The target here is the bacterial protein Hfq, an RNA-binding protein that helps small regulatory RNAs pair with messenger RNAs. The binder is a nanobody of 126 residues. Every structure on this page, and every gain, loss or tie, comes from computation and not from an experiment, so whether any of these designs really binds is unknown. Residues are numbered sequentially along each chain shown, not by an antibody numbering scheme.

Target sequence: MTNKINLQDAFLEALKKAKAAVNIYLLNGVKLQGIVKDYDNFTVLLKSQEKEQLIYKHAISTIQEGEKE

Starting design: DVQLVESGGGLVQAGGSLRVSCAASGRTSSIYLMGWFRQAPGKEREFVAAIYTLIGSTYYADSVKGRFTISRDSAKNTVYLQMNSLKPEDTAVYYCAASTLIFTLDVTRPDLYNYWGQGTQVTVSS

Predicted structure:
Amino acid sequence: MTNKINLQDAFLEALKKAKAAVNIYLLNGVKLQGIVKDYDNFTVLLKSQEKEQLIYKHAISTIQEGEKE
Amino acid sequence: DVQLVESGGGLVQAGGSLRVSCAASGRTSSIYLMGWFRQAPGKEREFVAAIYTLIGSTYYADSVKGRFTISRDSAKNTVYLQMNSLKPEDTAVYYCAASTLIFTLDVTRPDLYNYWGQGTQVTVSS
């Protein structure tokens, strides 16, 4: 039986390997765009064109495909 | 652009089993979550089960856990709901639903699903 942290990491690992552009929506409604570069037990490193952003896993509400460029 | 068609509903006696199917067609590559909801007369549509297409993880409503099993055949873009130990309370129209979200905290909310089938009737007699 997979716990909550292991399940979220399975999604993040798949996204990291694919280097796919994603939209990540936070619980407060903020939309972030980029590629999942890395993650640890508590955070996700999201890389956009200009910057890297560190996002707490507990702040993530949904993830969807990003726009194609 | 995505169509969902349910099949396999019918009449079954309490304690029996039934398998319903949902075939997806169209632009299915954007579907990351598929699930089943049901609606009994006079009640709100309720979540039954869901499966993520990327990792295969499954979720069940407490009322069906241990009795129902959701599964997916990726080659056919088809999701199945195996319903065992059926009860009269399981009588409902069963709707297939699909979502374009890769991940969400709560798979049970109907408003997160973009596509819906027309439903298949399941009737459990006592």
């Amino acid at each position: 039986m997979t716990n909550k942290i292991n399940l979220q990491d399975a999604f993040l690992e798949a996204l990291k390997k694919a280097k796919a552009a994603v939209n990540i929506y936070l619980l407060n409604g903020v939309k972030l765009q980029g590629i999942v570069k890395d993650y640890d037990n508590f955070t996700v490193l999201l890389k956009s064109q200009e910057k890297e952003q560190l996002i707490y896993k507990h702040a993530i509400s949904t993830i969807q495909e990003g726009e194609k460029e | 652009d995505v169509q969902l068609v349910e099949s396999g509903g019918g009449l079954v006696q309490a304690g029996g089993s039934l398998r319903v199917s949902c075939a997806a067609s169209g632009r299915t590559s954007s579907i990351y979550l598929m699930g089943w909801f049901r609606q009994a007369p006079g009640k709100e549509r309720e979540f039954v089960a869901a499966i993520y297409t990327l990792i295969g993880s499954t979720y069940y409503a407490d009322s069906v856990k241990g009795r129902f099993t959701i599964s997916r055949d990726s080659a056919k873009n088809t999701v199945y709901l195996q319903m065992n130990s059926l009860k009269p309370e399981d009588t409902a129209v069963y709707y297939c639903a699909a979502s374009t979200l890769i991940f969400t905290l709560d798979v049970t909310r109907p408003d997160l699903y973009n596509y819906w089938g027309q439903g298949t009737q399941v009737t459990v007699s006592s």

The starting nanobody sits across a helix and a strand of Hfq, using all three of its loops. In CDR1, Y32 packs against target E65 and hydrogen-bonds to it. In CDR2, Y52 lies on target F11, I55 reaches target L7, A10 and F11, and Y59 also touches L7. CDR3 runs beside the target strand: I102 and F103 each form backbone-to-backbone hydrogen bonds with target I63, and L105 forms one with target S61. The I102 side chain packs on target L15, I63, Q64 and E65, while F103 covers F11 and I63. This is the first working design, and each mutant below is compared with the working design of its moment.

The first mutant combines Y52E and S57T in CDR2 with F103A in CDR3. It ranks lower than the working design, which stays unchanged. Y52 and F103 both rest on target F11, and S57 only grazes target L7; the model places none of the three replacements with confidence. A likely reason is that glutamate brings charge, and alanine too little bulk, to a greasy surface. The mutations are not separated, so their shares are unknown.

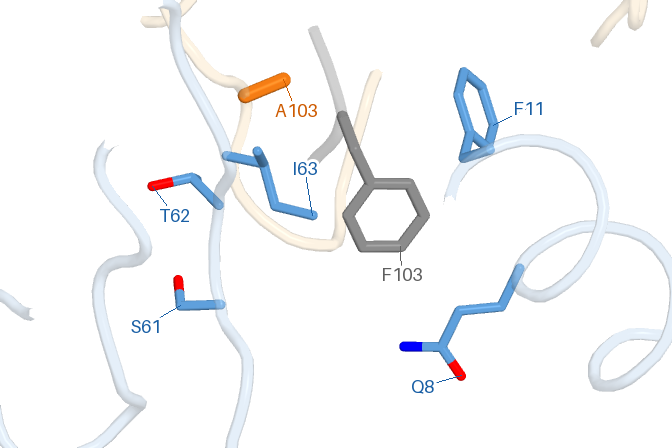
F103A in orange over the original F103 in gray, laid onto the earlier pose, with target residues F11, S61 and I63 among those in blue. These views use one predicted model apiece and draw its polar contacts as dashes; the text goes by what most predictions agree on, which may be fewer bonds.

Next come two CDR2 mutations, Y52R and I55E. Together they are predicted to be deleterious, and neither is kept. The tyrosine packs on target F11, and the isoleucine on L7, A10 and F11; neither new side chain gets a reliable position. Both mutations put a charge against a hydrophobic patch, which probably costs more than it returns.

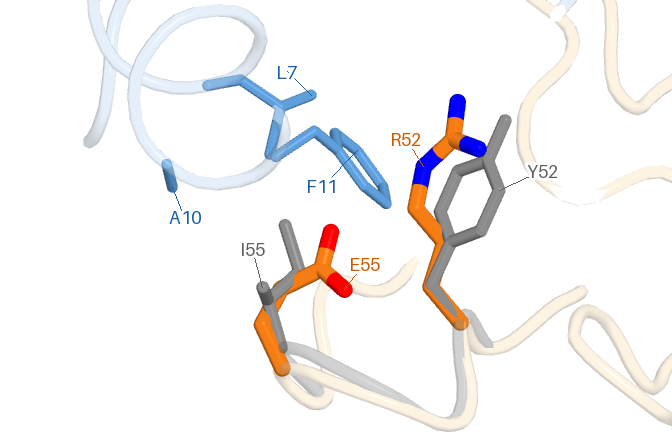
Y52R and I55E laid onto the earlier pose, near target residues L7, A10 and F11.

The following mutant changes two CDR3 residues, F103Y and L105N. It ranks higher than the starting design, and both mutations are carried forward. Y103 keeps its backbone hydrogen bond with target I63 and its packing on F11 and I63, and adds I60. N105 keeps both the backbone hydrogen bond and the packing that L105 had with target S61. Nearby, the unmutated L101 now packs on target T62. A small polar side chain may suit polar S61 better than leucine does, but the pair is tested together, so neither mutation can claim the gain.

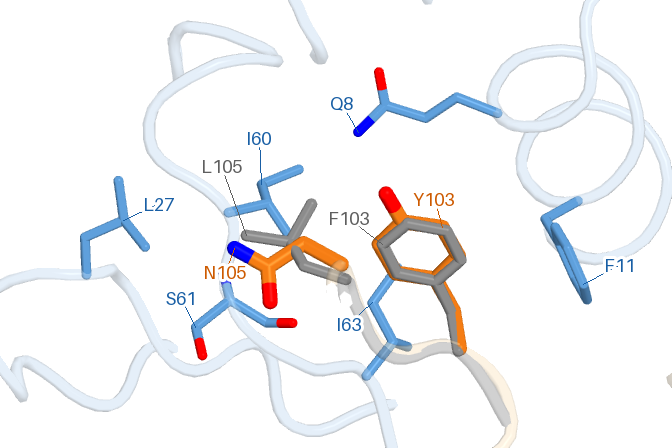
F103Y and L105N with target residues F11, I60, S61 and I63.

On this new working design, Y52A is joined by I102Y and Y103P. The mutant ranks far lower and is dropped. Y52 covers target F11, I102 now packs on F11, I63, Q64 and E65, and Y103 holds F11, I60 and I63; all three contacts lose a confident placement. Proline has no backbone NH to offer as a hydrogen-bond donor, which may unsettle a stretch that relies on backbone pairing with I63.

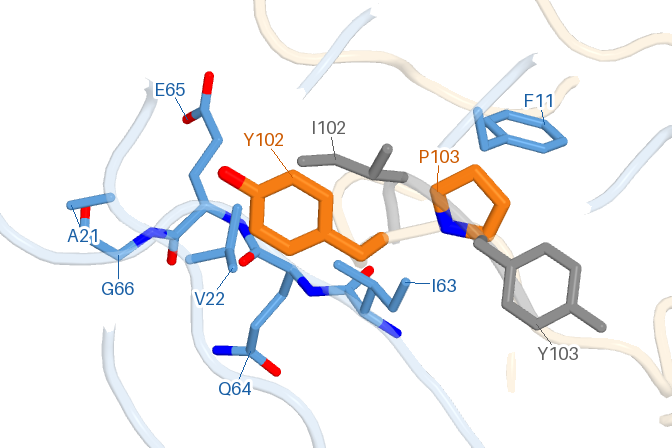
I102Y and Y103P laid onto the earlier pose, near target residues F11, I63, Q64 and E65.

Another mutant carries Y59S in CDR2 with L101T and I102F in CDR3. It is expected to hurt binding badly, and the working design stands. Y59 has no lasting contact at this stage, whereas L101 packs on target T62 and I102 on F11, I63, Q64 and E65. None of the new residues is placed reliably. Phenylalanine is bulkier than isoleucine and may not fit the space at 102, though the other two mutations could contribute.

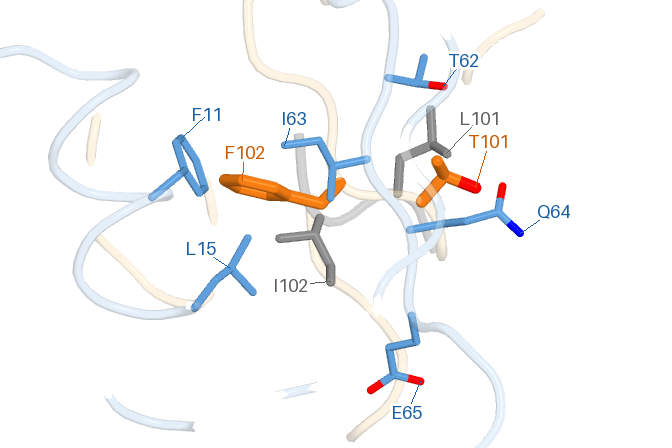
L101T and I102F laid onto the earlier pose, near target residues F11, T62, I63, Q64 and E65.

Y52L, S99N and I102A are then tried together. The prediction is strongly deleterious, and nothing carries over. S99 makes no steady contact beforehand, so the losses visible in the model are those of Y52 on target F11 and I102 on F11, I63, Q64 and E65. Alanine probably leaves much of the surface under 102 uncovered, while leucine at 52 stays hydrophobic but gives up the aromatic ring.

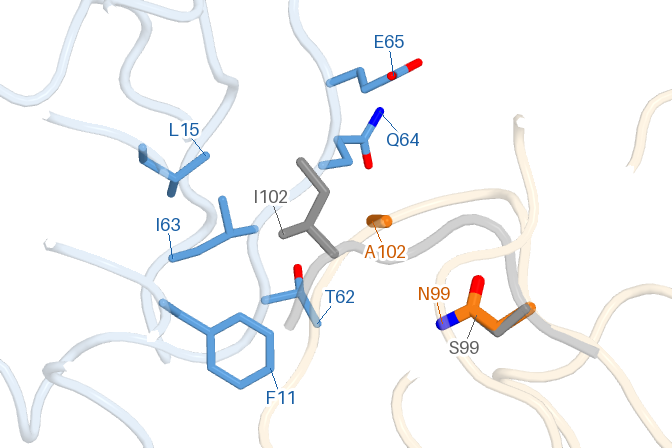
S99N and I102A laid onto the earlier pose, near target residues F11, T62, I63, Q64 and E65.

The next mutant pairs Y32K in CDR1 with Y52E and L54M in CDR2. It ranks far below the working design and is set aside. Y32 both packs on and hydrogen-bonds to target E65, Y52 packs on F11, and L54 has no steady partner; the replacements have no dependable pose. Lysine opposite a glutamate looks attractive on charge alone, so the poor result may owe more to glutamate facing F11, but this mutant cannot settle that.

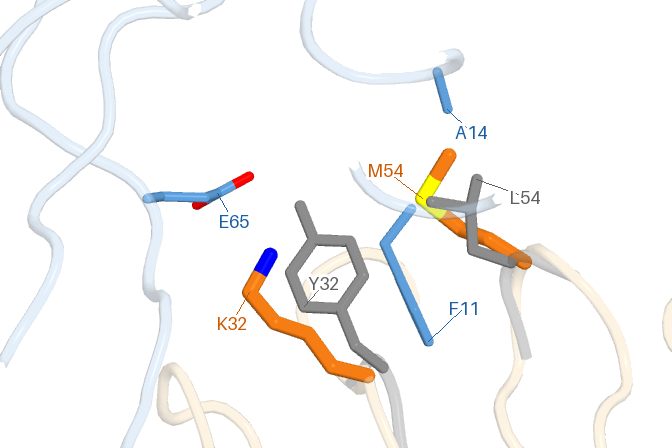
Y32K and L54M laid onto the earlier pose, near target residues F11, A14 and E65.

Y52R returns in a mutant with S57V and I102F. Again the prediction is heavily deleterious, and the working design is kept. The contacts at stake are Y52 on target F11, a slight touch of S57 on L7, and I102 on F11, I63, Q64 and E65, none of which is confidently retained. Arginine's charge is a poor match for F11, and extra bulk at 102 may again be a problem.

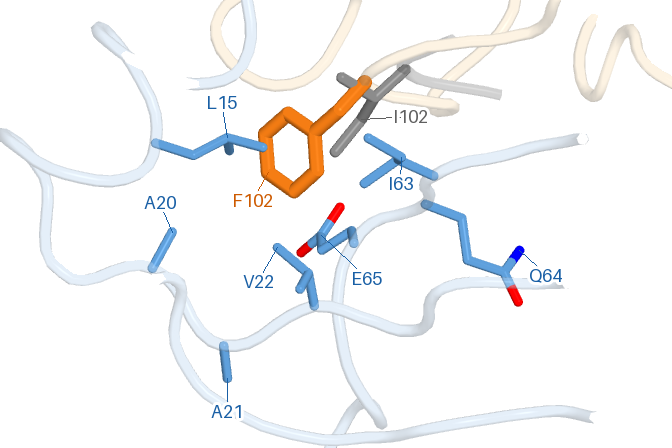
I102F near target residues L15, V22, I63, Q64 and E65.

Y52H and T104K make up the next mutant. It ranks far lower, so both mutations are discarded. Y52 packs on target F11, and T104 only brushes S61 and T62; neither histidine nor lysine gets a trustworthy position. Histidine keeps an aromatic ring, but a smaller and more polar one, which may cover F11 less well. The lysine could also be responsible.

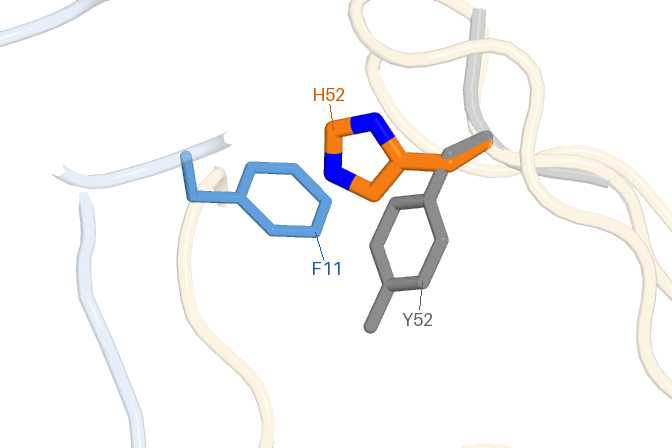
Y52H laid onto the earlier pose, next to target residue F11.

I55N in CDR2 is combined with L101F in CDR3. The pair is expected to hurt a great deal, and the working design does not move. I55 packs on target L7, A10 and F11, and L101 on T62; both contacts become uncertain. Asparagine is polar where the target is mostly hydrophobic, a plausible cause, while the effect of the larger ring at 101 cannot be judged separately.

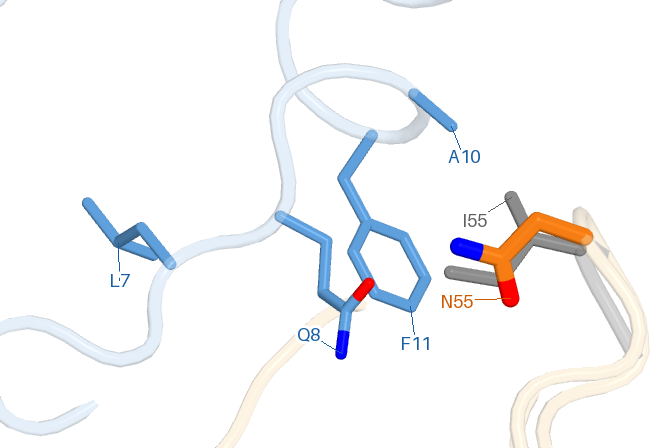
I55N near target residues L7, Q8, A10 and F11.

The next mutant alters three contact residues at once, with Y32L, Y103N and N105G. It ranks lower, though by less than the preceding mutants, and is not adopted. At stake are the Y32 hydrogen bond to target E65, the Y103 packing on F11, I60 and I63, and the N105 contacts with S61. No replacement has a confident pose. Leucine cannot make a side-chain hydrogen bond to E65, and asparagine is small and polar for the greasy site under 103.

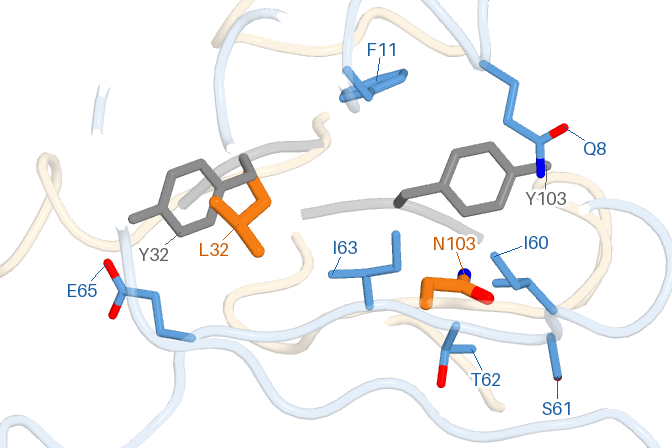
Y32L and Y103N laid onto the earlier pose, near target residues F11, I60, I63 and E65.

Three CDR3 mutations follow, Y103F, P110A and N114S. This mutant ranks far higher, and all three mutations enter the working design. Y103 packs on target F11, I60 and I63; F103 keeps those contacts and the backbone hydrogen bond with I63, and extends to I5, N6 and L7. Elsewhere L54 gains A14, Y59 gains I5, and I102 gains L15. Losing tyrosine's hydroxyl probably suits this largely hydrophobic site. Residues 110 and 114 touch nothing before or after, and their share is not isolated. The mutation restores the starting residue at 103, but now beside N105.

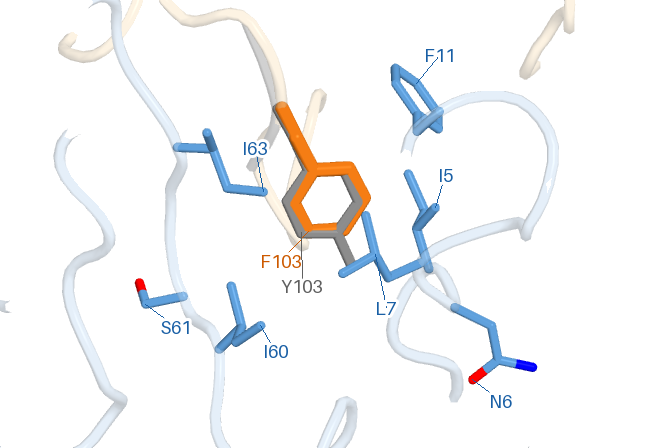
Y103F near target residues I5, L7, F11, I60 and I63.

I55M and S57T are tested on the updated design. The mutant ranks far lower, and neither mutation is kept. Here the model does place the new side chains: M55 still packs on target A10 and F11 but loses the Q8 contact of I55, and T57 touches Q8 and F11 only lightly, where S57 grazes Q8. Losing one contact hardly explains so large a drop; methionine's greater flexibility may add to it.

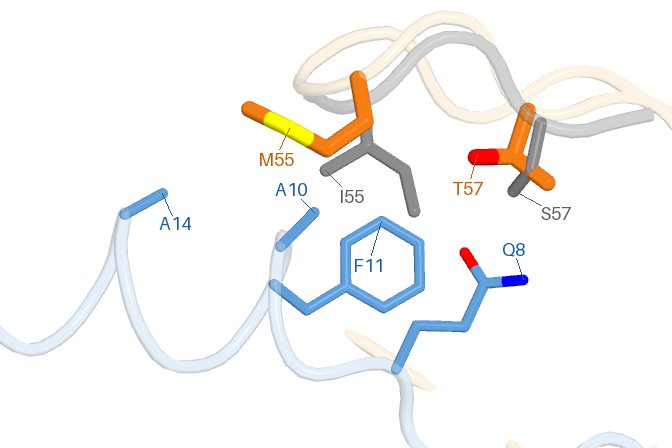
I55M and S57T near target residues Q8, A10, F11 and A14.

The next mutant spans CDR1 and CDR3 with Y32D, L101P and N105Q. It is predicted to be strongly deleterious, leaving the working design in place. Y32 hydrogen-bonds to target E65, L101 packs on T62, and N105 has backbone hydrogen bonds with I5 and S61; all the replacements are poorly defined. Aspartate sets a negative charge against the negative E65, a likely penalty, but proline in the loop may matter as much.

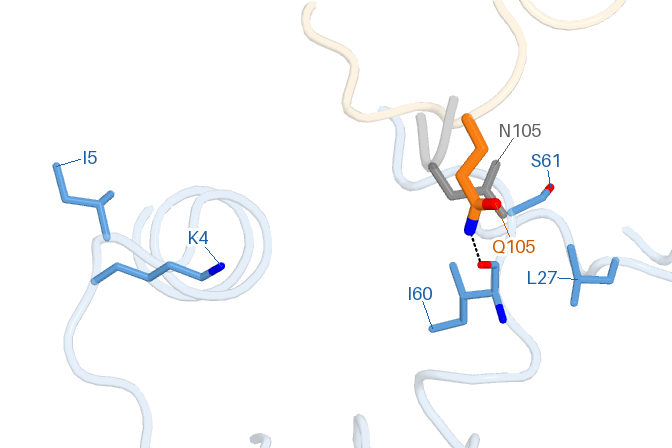
N105Q near target residues K4, I5, I60 and S61.

I102L and D106E are both conservative on paper. Even so, the mutant ranks far lower and is rejected. I102 packs on target L15, I63, Q64 and E65 and pairs with I63 through its backbone, while D106 just reaches K4. Neither new residue is placed with confidence. Leucine is as hydrophobic as isoleucine but differently shaped, and glutamate keeps the charge, so the contacts do not really account for the size of the loss.

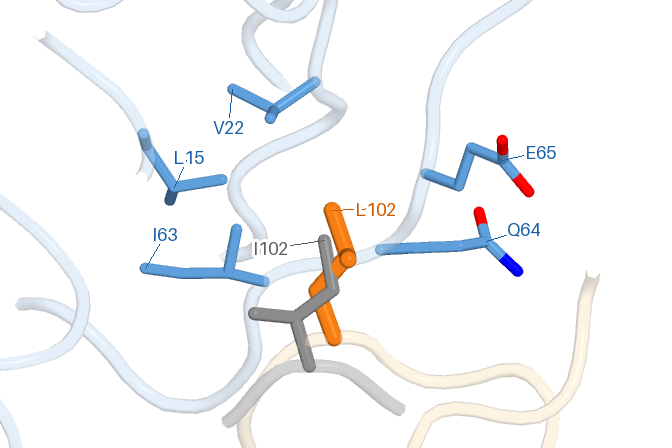
I102L near target residues L15, I63, Q64 and E65.

L101N, F103S and D106Q come next. The prediction is a large loss, and none of them is retained. L101 packs on target T62, F103 spreads over I5, N6, L7, F11, I60 and I63, and D106 lightly touches K4; all of this becomes uncertain. Serine is too small and polar to replace the ring at 103, which is the likeliest single cause, though not an isolated one.

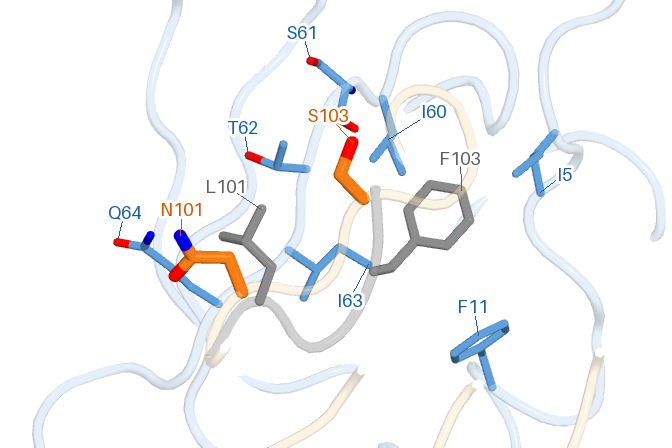
L101N and F103S laid onto the earlier pose, near target residues I5, F11, I60, T62 and I63.

A further mutant joins Y52R to I102L and N105H. It too ranks far below the working design, which remains as it is. Y52 packs on target F11, I102 on L15, I63, Q64 and E65, and N105 on S61, with backbone hydrogen bonds to I5 and S61. None of the three new side chains settles into a clear pose. Arginine against F11 is the plainest mismatch, but the mutant does not separate it from the other two.

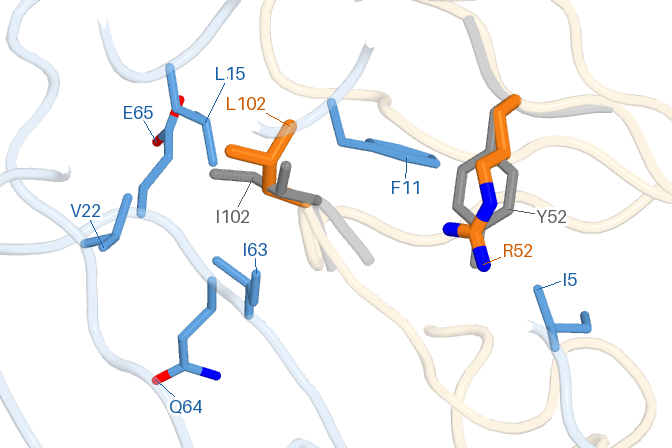
Y52R and I102L laid onto the earlier pose, near target residues F11, L15, I63, Q64 and E65.

The best design overall is therefore the one that gained Y103F, P110A and N114S. It differs from the start only by L105N, P110A and N114S, ranks far higher than it, and has a predicted interface of moderate confidence.

Final design: DVQLVESGGGLVQAGGSLRVSCAASGRTSSIYLMGWFRQAPGKEREFVAAIYTLIGSTYYADSVKGRFTISRDSAKNTVYLQMNSLKPEDTAVYYCAASTLIFTNDVTRADLYSYWGQGTQVTVSS

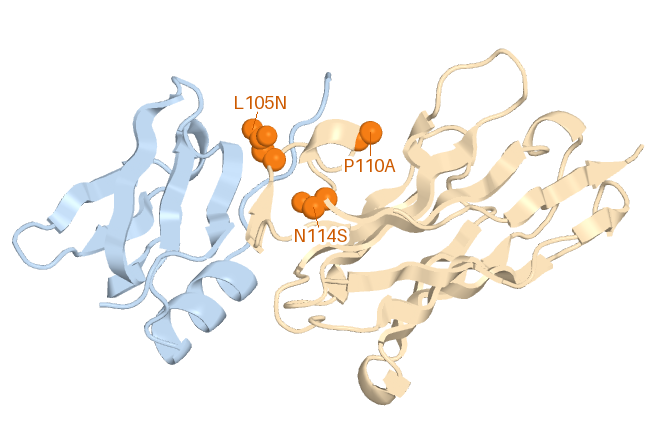
The whole final complex, with the target in pale blue, the binder in pale orange, and the side chains that differ from the start as orange spheres.

What the predictions favor against this face of Hfq is a hydrophobic binder surface over target F11 and its neighbors, with CDR3 paired to the target strand through its backbone. Position 103 carries the widest contact and favors a large aromatic: phenylalanine is in the best design, tyrosine is in an improved one, and alanine, serine, asparagine and proline appear only in mutants that rank lower. Position 102 favors isoleucine; alanine, leucine, phenylalanine and tyrosine all occur in much poorer mutants, though always with other mutations. Position 52 favors tyrosine on F11, with charged, small, aliphatic and histidine replacements all in losing company. Position 55 favors isoleucine over glutamate, asparagine or methionine.

At the edges, Y32 is worth keeping for its hydrogen bond to target E65, since lysine, leucine and aspartate there all come in lower-ranking mutants. L101, against T62, is likewise best left alone on present evidence. Position 105 favors asparagine beside S61, where glycine, glutamine and histidine do not hold up, though its gain over leucine arrives together with F103Y. The clearest things to avoid are charge or strong polarity facing F11, and small residues or proline at 103. Because every mutant changes at least two residues, these are leanings to test one mutation at a time, not settled rules.